# Mutating a minibinder against a MarR family regulator

The target is a MarR family winged helix-turn-helix transcriptional regulator from Gammaproteobacteria.

Target sequence: MANNPELSLNEFIPYILSVLSNEISQNIASQYEQGFGIDLHQWRVMAILGEHSALSAVEVSHKTAMDKVAVSRAVKKLLAQKLVVREISEFDKRRSILSLSEDGLLIYKQVVPLAKSYETKLLQTFNKTELKQLTKLLQKLKNANDKLIAHTD

Starting binder: MSIEEQIDIVWDAIFAVEEILEERRRNGDDDSEEGREISDELFRFAQELRARFEELLDEQEAERNQ

Predicted complex (target, then binder):
Amino acid sequence: MANNPELSLNEFIPYILSVLSNEISQNIASQYEQGFGIDLHQWRVMAILGEHSALSAVEVSHKTAMDKVAVSRAVKKLLAQKLVVREISEFDKRRSILSLSEDGLLIYKQVVPLAKSYETKLLQTFNKTELKQLTKLLQKLKNANDKLIAHTD
Amino acid sequence: MSIEEQIDIVWDAIFAVEEILEERRRNGDDDSEEGREISDELFRFAQELRARFEELLDEQEAERNQ
């Protein structure tokens, strides 16, 4: 008896997570794109720079869930809009670092509360037990994936 | 070649060179004098490209404001 290989995407956890994450991110983005003139990828770069101060473009790429091409395009746009500045590291003259400009920081401080407000509304239908379990299960899934990556190639 | 196309090409080159510099740093290629000299040359090239990038951005802005 042969088992037909079949993928039902609405039951495939990686697909469910990808779609949900993209939809939530787009819904949050709809609240800042028009008012601040930045897109989702630019916001992700700005969010990392707002949390971590001065980072190289490579370090930003490692901290986001974006591929290198998306990071490159976002950084280019942010530099062109003067929302990000590039400087040479005081500690390594061959290292170029990125940080939010004054204008970039102003946008960051205005978008953070919008993103947090959306998260609060998104999660208000969950009770404390459900949120605790959700967080625990997501961390468990992340840890399982990290173990599989450590054993690959 | 349009200003936009020139901007894209110059930026792609900057990003590639800076990625190489970060990898060299991680790999310890800068620990020797010869390695540092190579990285210094790459960095100077990246800085020239960045100066050109900024010039092209200024040209693009000036054209939109005409």

All structures and binding effects described here are predicted by computer, not measured in a laboratory.

1. The starting binder is the first baseline, and this mutant adds D30→N and Q47→R. Loop residue D30 grazes target R94, while Q47, on helix 2, hydrogen-bonds to target R86. Predicted binding is essentially unchanged. N30 still grazes R94 and R47 finds no lasting partner, so the hydrogen bond seems dispensable.

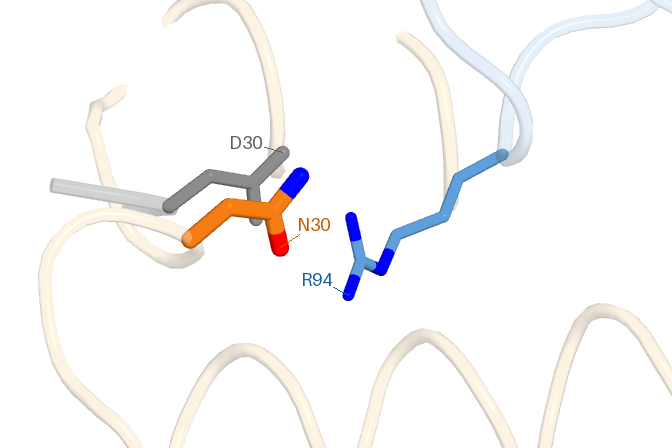
D30→N near target R94, with the old side chain gray, the new one orange and target residues blue. These views use one predicted model apiece and draw its polar contacts as dashes; a bond that most other predictions lack is treated as absent in the text.

2. R26→Y changes a helix 1 residue that brushes target V58 and H62, and D30→S revisits the loop beside target R94. The mutant ranks about level with the baseline. Y26 makes no stable contact and S30 only skims R94, suggesting that both positions are peripheral.

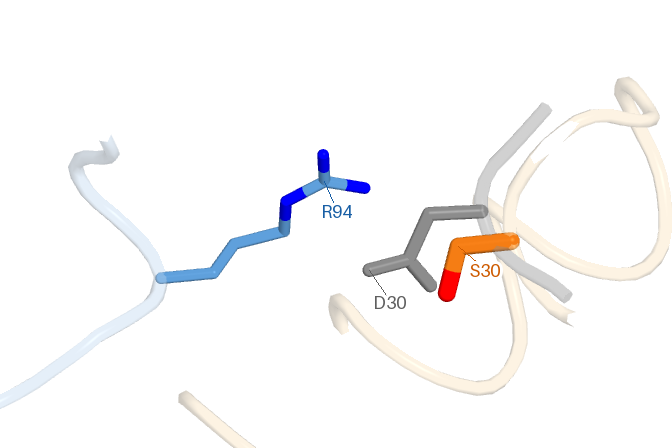
D30→S beside target R94.

3. W11→N and E19→L both fall on helix 1. W11 hydrogen-bonds to target S72 and lies against V75, K76 and L79; E19 touches target V58 and K68, forming a salt bridge with the lysine. The modelled interaction is about as strong as before. N11 hydrogen-bonds to target S72 and the K68 backbone and touches V69, while L19 keeps only V58. Binder E22 loses its salt bridge to target R95. Gains and losses may cancel.

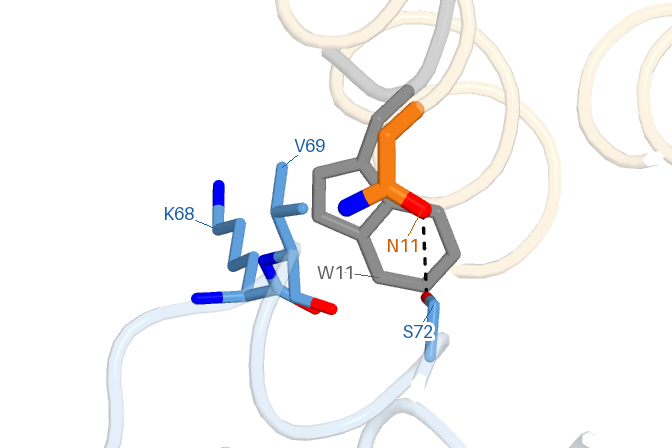
W11→N with target K68, V69 and S72, the old binder overlaid on the new pose.

4. E18→P replaces a helix 1 residue that skims target S96, and F53→M a helix 2 ring resting on target K76 and L79. This mutant is predicted to bind far worse, and the model cannot place it reliably. Proline, lacking a backbone NH, may disrupt the helix, though losing the ring could also hurt.

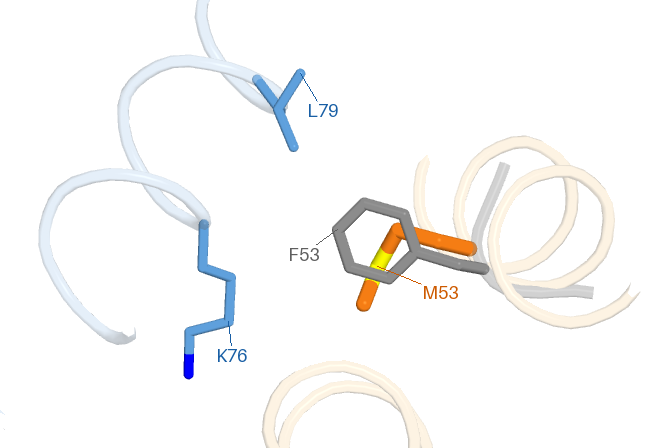
F53→M with target K76 and L79, the mutant overlaid on the baseline pose.

5. E18→T and E19→Q remove neighboring acids, one near target S96, the other against target V58 and K68. Predicted binding is reduced, with no trustworthy pose. Since mutant 3 tolerates losing E19, suspicion leans toward T18 or the combined loss of charge.

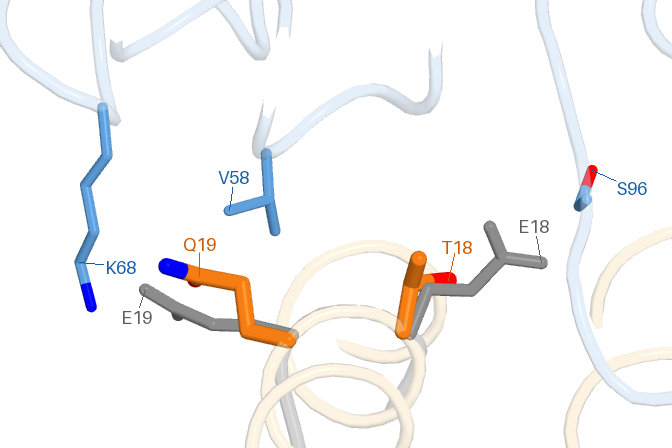
E18→T and E19→Q with target V58, K68 and S96.

6. W11→E removes the ring beside target S72, V75, K76 and L79, and R50→Y removes a helix 2 arginine pressed against target R86. The mutant ranks lower, and its placement is uncertain. A charge at 11 or a rigid ring at 50 may fit poorly, but the two cannot be separated.

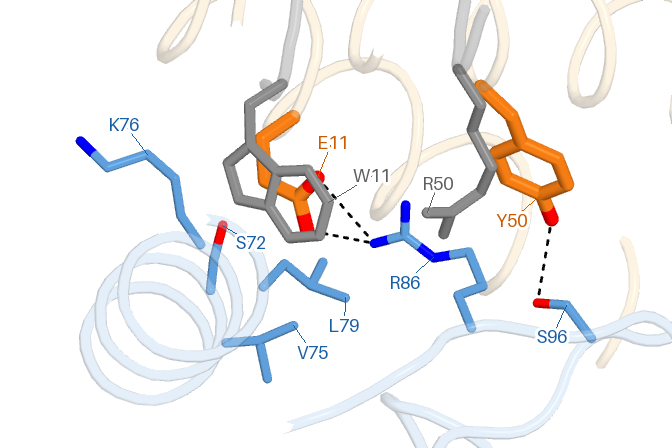
W11→E and R50→Y with target S72, V75, K76, L79, R86 and S96.

7. E22→R reverses a helix 1 charge that pairs with target R95; E22 also hydrogen-bonds to target S56 and touches V58. S39→I enlarges a helix 2 residue grazing target R94. By the model, binding becomes far less likely, and no dependable pose emerges. Repulsion between R22 and target R95 is plausible, as is crowding by I39.

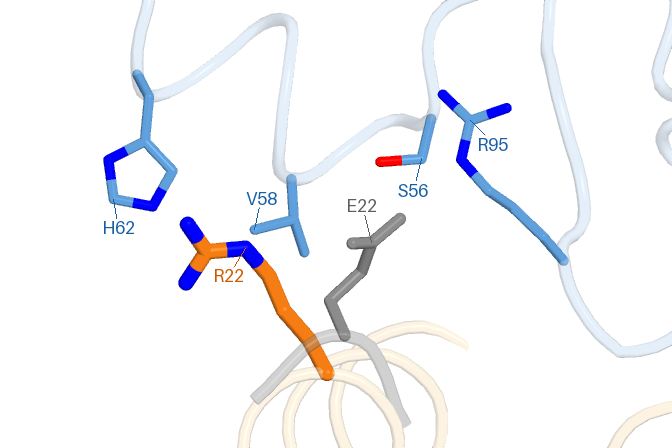
E22→R among target S56, V58, H62 and R95.

8. E22→D shortens the acid contacting target S56, V58 and R95, while R50→M removes the positive charge against target R86. Predicted binding is greatly improved, making this the new baseline. M50 still lies against R86, and binder F43 gains contact with R95. D22 keeps V58 but loses its polar bonds and sits near target E59, a like charge. Relief of repulsion at 50 is thus the likelier explanation, though it is not tested alone.

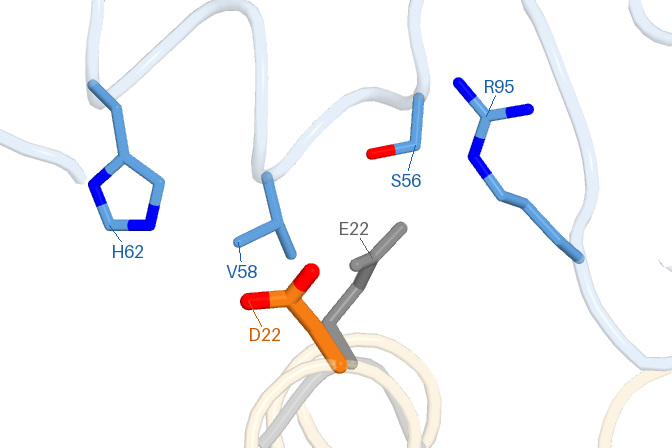
E22→D among target S56, V58, H62 and R95.

9. F15→L and F43→T remove two aromatic rings. F15, on helix 1, rests on target A57 and S72; F43, on helix 2, meets target I88, R94 and R95. The modelled interaction gets much weaker and has no reliable pose. The smaller side chains probably leave one or both surfaces poorly covered.

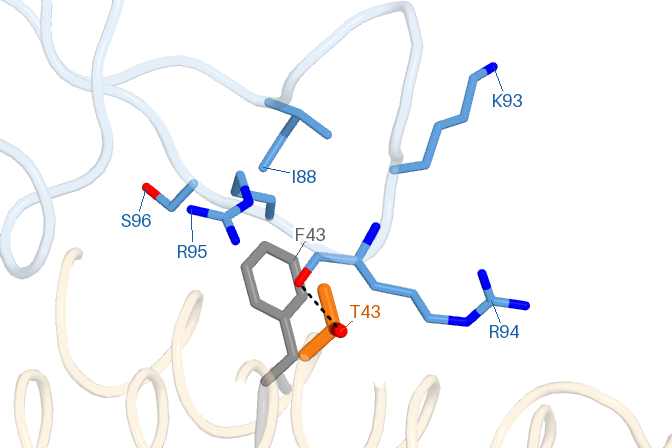
F43→T with target I88, K93, R94, R95 and S96.

10. W11→N returns, now with V17→I. W11 contacts target S72, V75, K76 and L79, whereas V17, also on helix 1, has no steady target partner. The mutant is predicted to bind better and becomes the baseline. N11 preserves the hydrogen bonds to S72 and touches K76; I17 stays off the interface. Binder I7 now reaches target K76, and F15 reaches V71 and V75, although E18 and Q47 lose their bonds to target R86 and E19 leaves V58. A smaller residue 11 may let the helix settle differently, but its neutral showing in mutant 3 suggests that context matters.

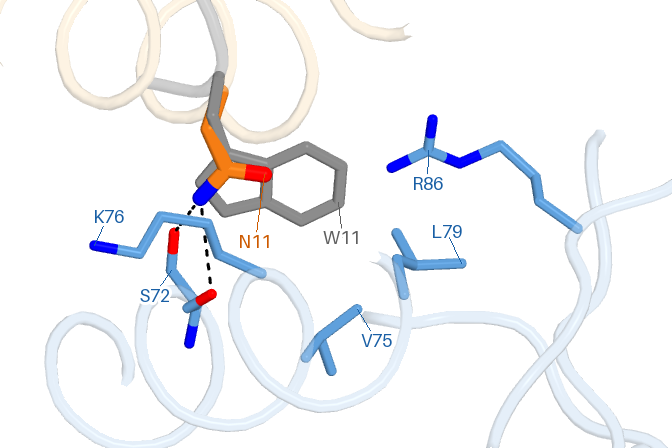
W11→N with target S72, V75, K76, L79 and R86.

11. E18→N alters a residue now hydrogen-bonded to target S96. R25→S, on helix 1, alters one that forms a salt bridge with target D92 near R95. The ranking drops sharply. N18 and S25 scarcely reach S96 and D92, so both may be too short to keep those bonds.

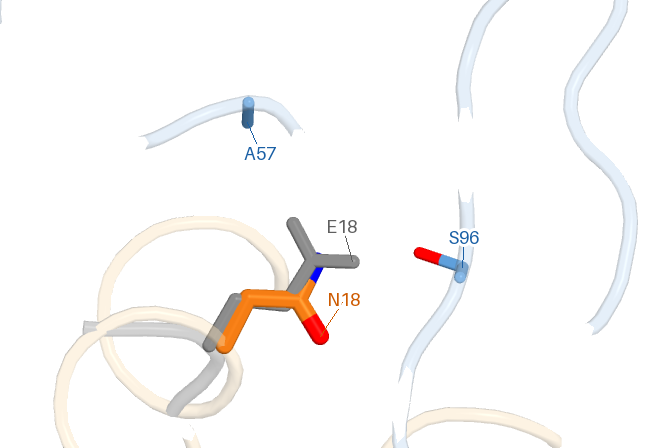
E18→N with target A57 and S96.

12. F15→Y adds a hydroxyl to the ring nestled among target A57, V71, S72 and V75. D40→Y replaces a helix 2 acid paired with target R94. The mutant is much less likely to bind, by the model, which finds no convincing pose. Burying a hydroxyl, losing the salt bridge or both could be responsible.

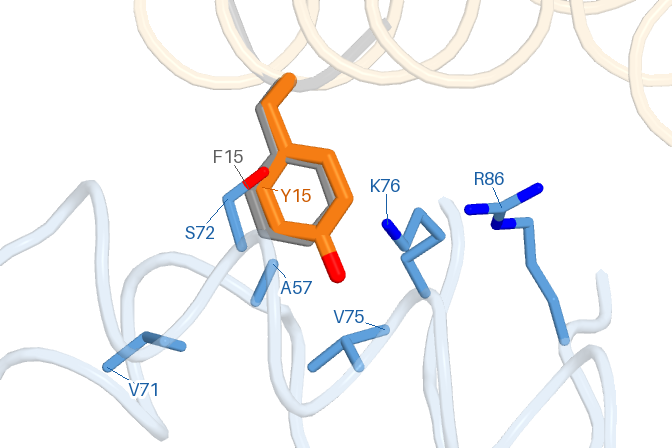
F15→Y with target A57, V71, S72, V75, K76 and R86, the mutant overlaid on the baseline pose.

13. E18→N again changes the partner of target S96, this time with F43→Q at the ring against target I88, K93, R94 and R95. Predicted binding is greatly reduced. Both new side chains only brush the target, and a new contact between binder S39 and target R94 does not compensate. Glutamine probably cannot replace the ring's broad surface, though N18 also appears in mutant 11 and could explain the drop.

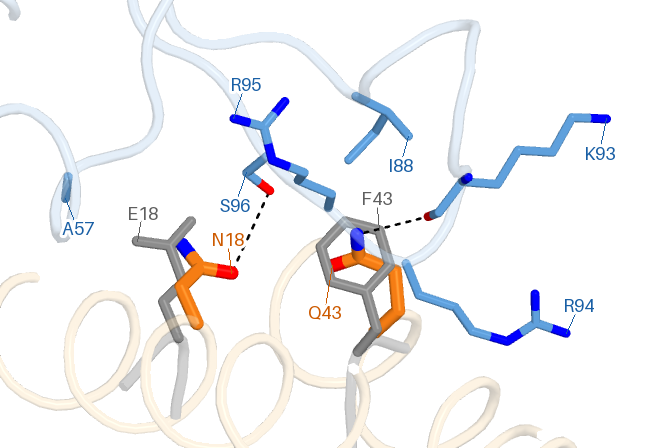
F43→Q and E18→N with target A57, I88, K93, R94, R95 and S96.

14. A13→K changes a helix 1 residue with no steady target contact, and R25→K changes the partner of target D92. This mutant ranks higher, and both mutations are carried forward. K25 keeps the salt bridge and remains near target R95, while K13 has no lasting partner. These contacts do not explain the gain.

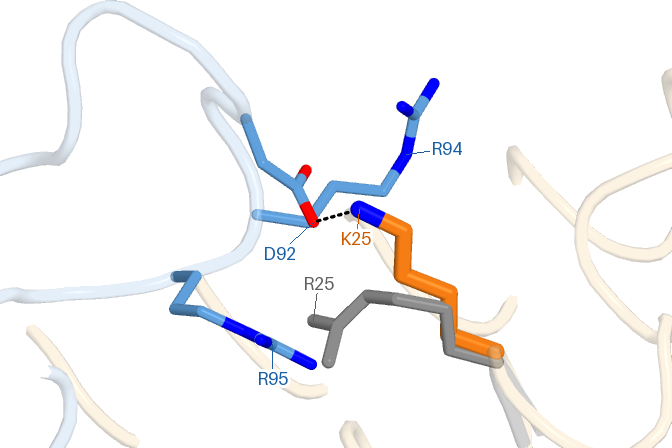
R25→K with target D92, R94 and R95.

15. Q47→K and L57→V lie on helix 2, where Q47 now skims target I88 and L57 rests on target A80. Predicted binding barely moves. Both contacts persist, and binder E54 and D58 gain salt bridges to target K82. Such bridges may add little if exposed to water.

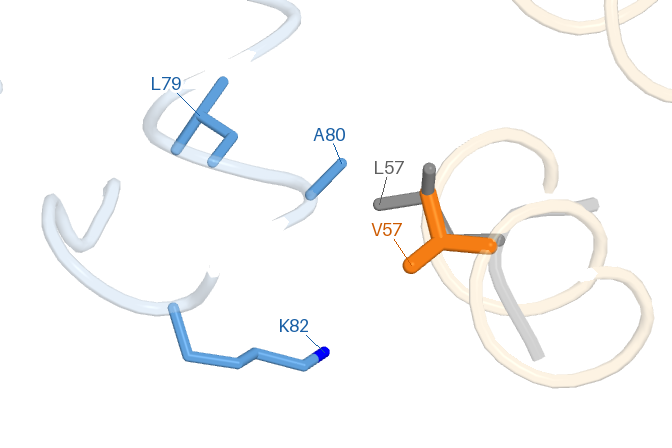
L57→V with target L79, A80 and K82.

16. Q6→K changes a helix 1 residue without a steady contact, and E19→L removes the salt bridge to target K68. The mutant is predicted to bind about equally well. K6 stays unengaged, L19 lies against target V58 and K68, and binder F15 trades V71 and V75 for K68. Nonpolar contact may substitute for the charge pair.

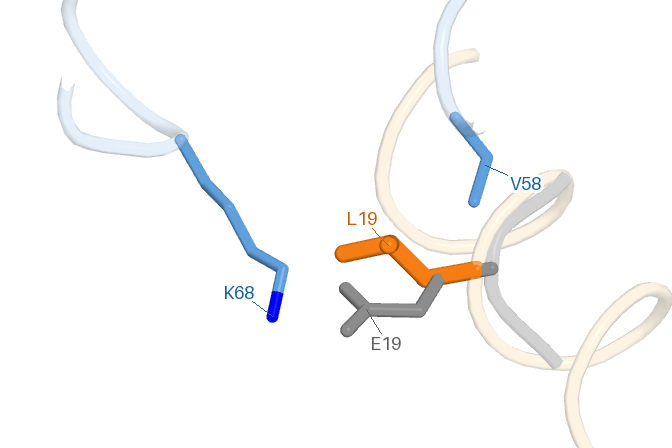
E19→L with target V58 and K68.

17. E19→L, at the partner of target K68, now accompanies L42→I, a helix 2 position off the interface. The ranking holds about steady. L19 and F15 behave as in mutant 16, I42 makes no lasting contact, and binder D30 approaches the like-charged target D92. The K68 salt bridge again looks replaceable.

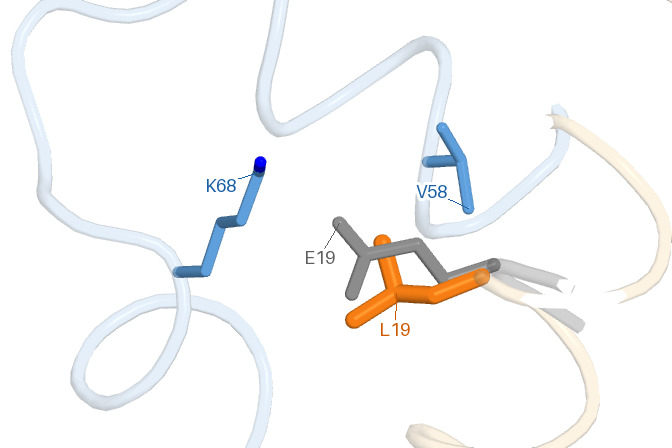
E19→L beside target V58 and K68.

18. D12→N changes a helix 1 residue grazing target S72, and F43→W enlarges the ring on target I88, K93, R94 and R95. The modelled interaction stays much the same. N12 still grazes S72. W43 keeps the old contacts, adds target S96 and hydrogen-bonds to the K93 backbone. Binder D30 and S39 engage target R94 as R36 withdraws. This site seems to accept a larger ring without rewarding it.

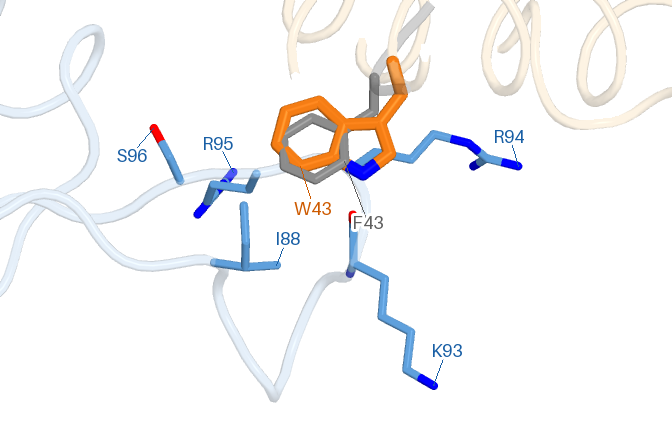
F43→W with target I88, K93, R94, R95 and S96.

19. F15→W enlarges the ring among target A57, V71, S72 and V75, and Q47→M replaces the residue skimming target I88. The mutant ranks far lower. W15 keeps the same neighbors and M47 settles against I88, but binder N11 loses its hydrogen bond to the target S72 backbone and E19 its packing against K68. Since position 47 tolerates other changes, the likelier cause is tryptophan's bulk displacing helix 1.

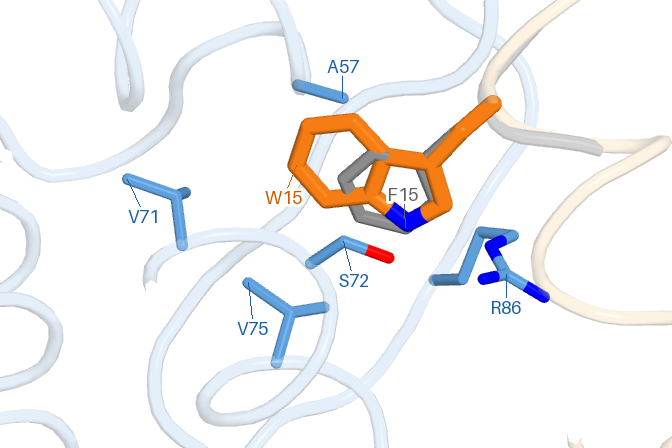
F15→W with target A57, V71, S72, V75 and R86.

The best design overall is mutant 14, which is predicted to bind far better than the start. It carries W11→N, A13→K, V17→I, E22→D, R25→K and R50→M, and its interface is modelled with confidence.

Final binder: MSIEEQIDIVNDKIFAIEEILDERKRNGDDDSEEGREISDELFRFAQELMARFEELLDEQEAERNQ

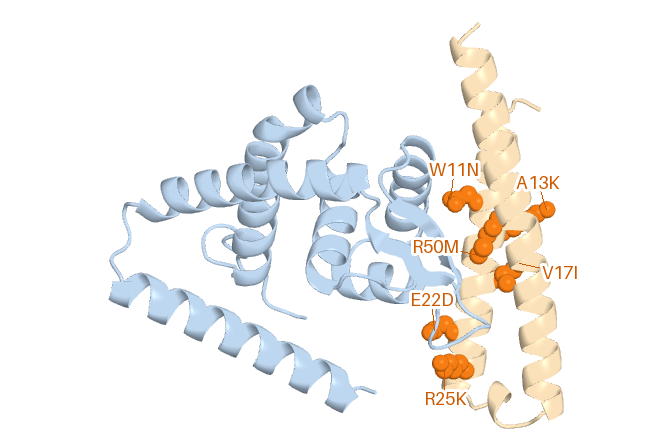
The final complex, with the target pale blue, the binder pale orange and side chains that differ from the start as orange spheres.

The predictions favor an aromatic anchor on each binder helix. Position 15 suits phenylalanine against target A57, V71, S72 and V75; mutants with leucine, tyrosine or tryptophan there all rank far lower. Position 43 takes phenylalanine or tryptophan against target I88 and the K93–R95 loop. Further along helix 2, they favor uncharged M50 against target R86, with F53 on target K76 and L79 and leucine or valine at 57 on A80.

Around these, the model favors N11 bonding to target S72, E18 reaching S96, a positive residue at 25 for target D92, and a short acid at 22 beside V58. Binder D8 and D40 supply acids for target K76 and R94, and position 19 accepts glutamate or leucine. The predictions argue against proline within helix 1, arginine at 22 or 50 facing target arginines, and smaller polar residues at 18, 25 or 43. Because the mutations come in pairs, each single-position preference remains an inference.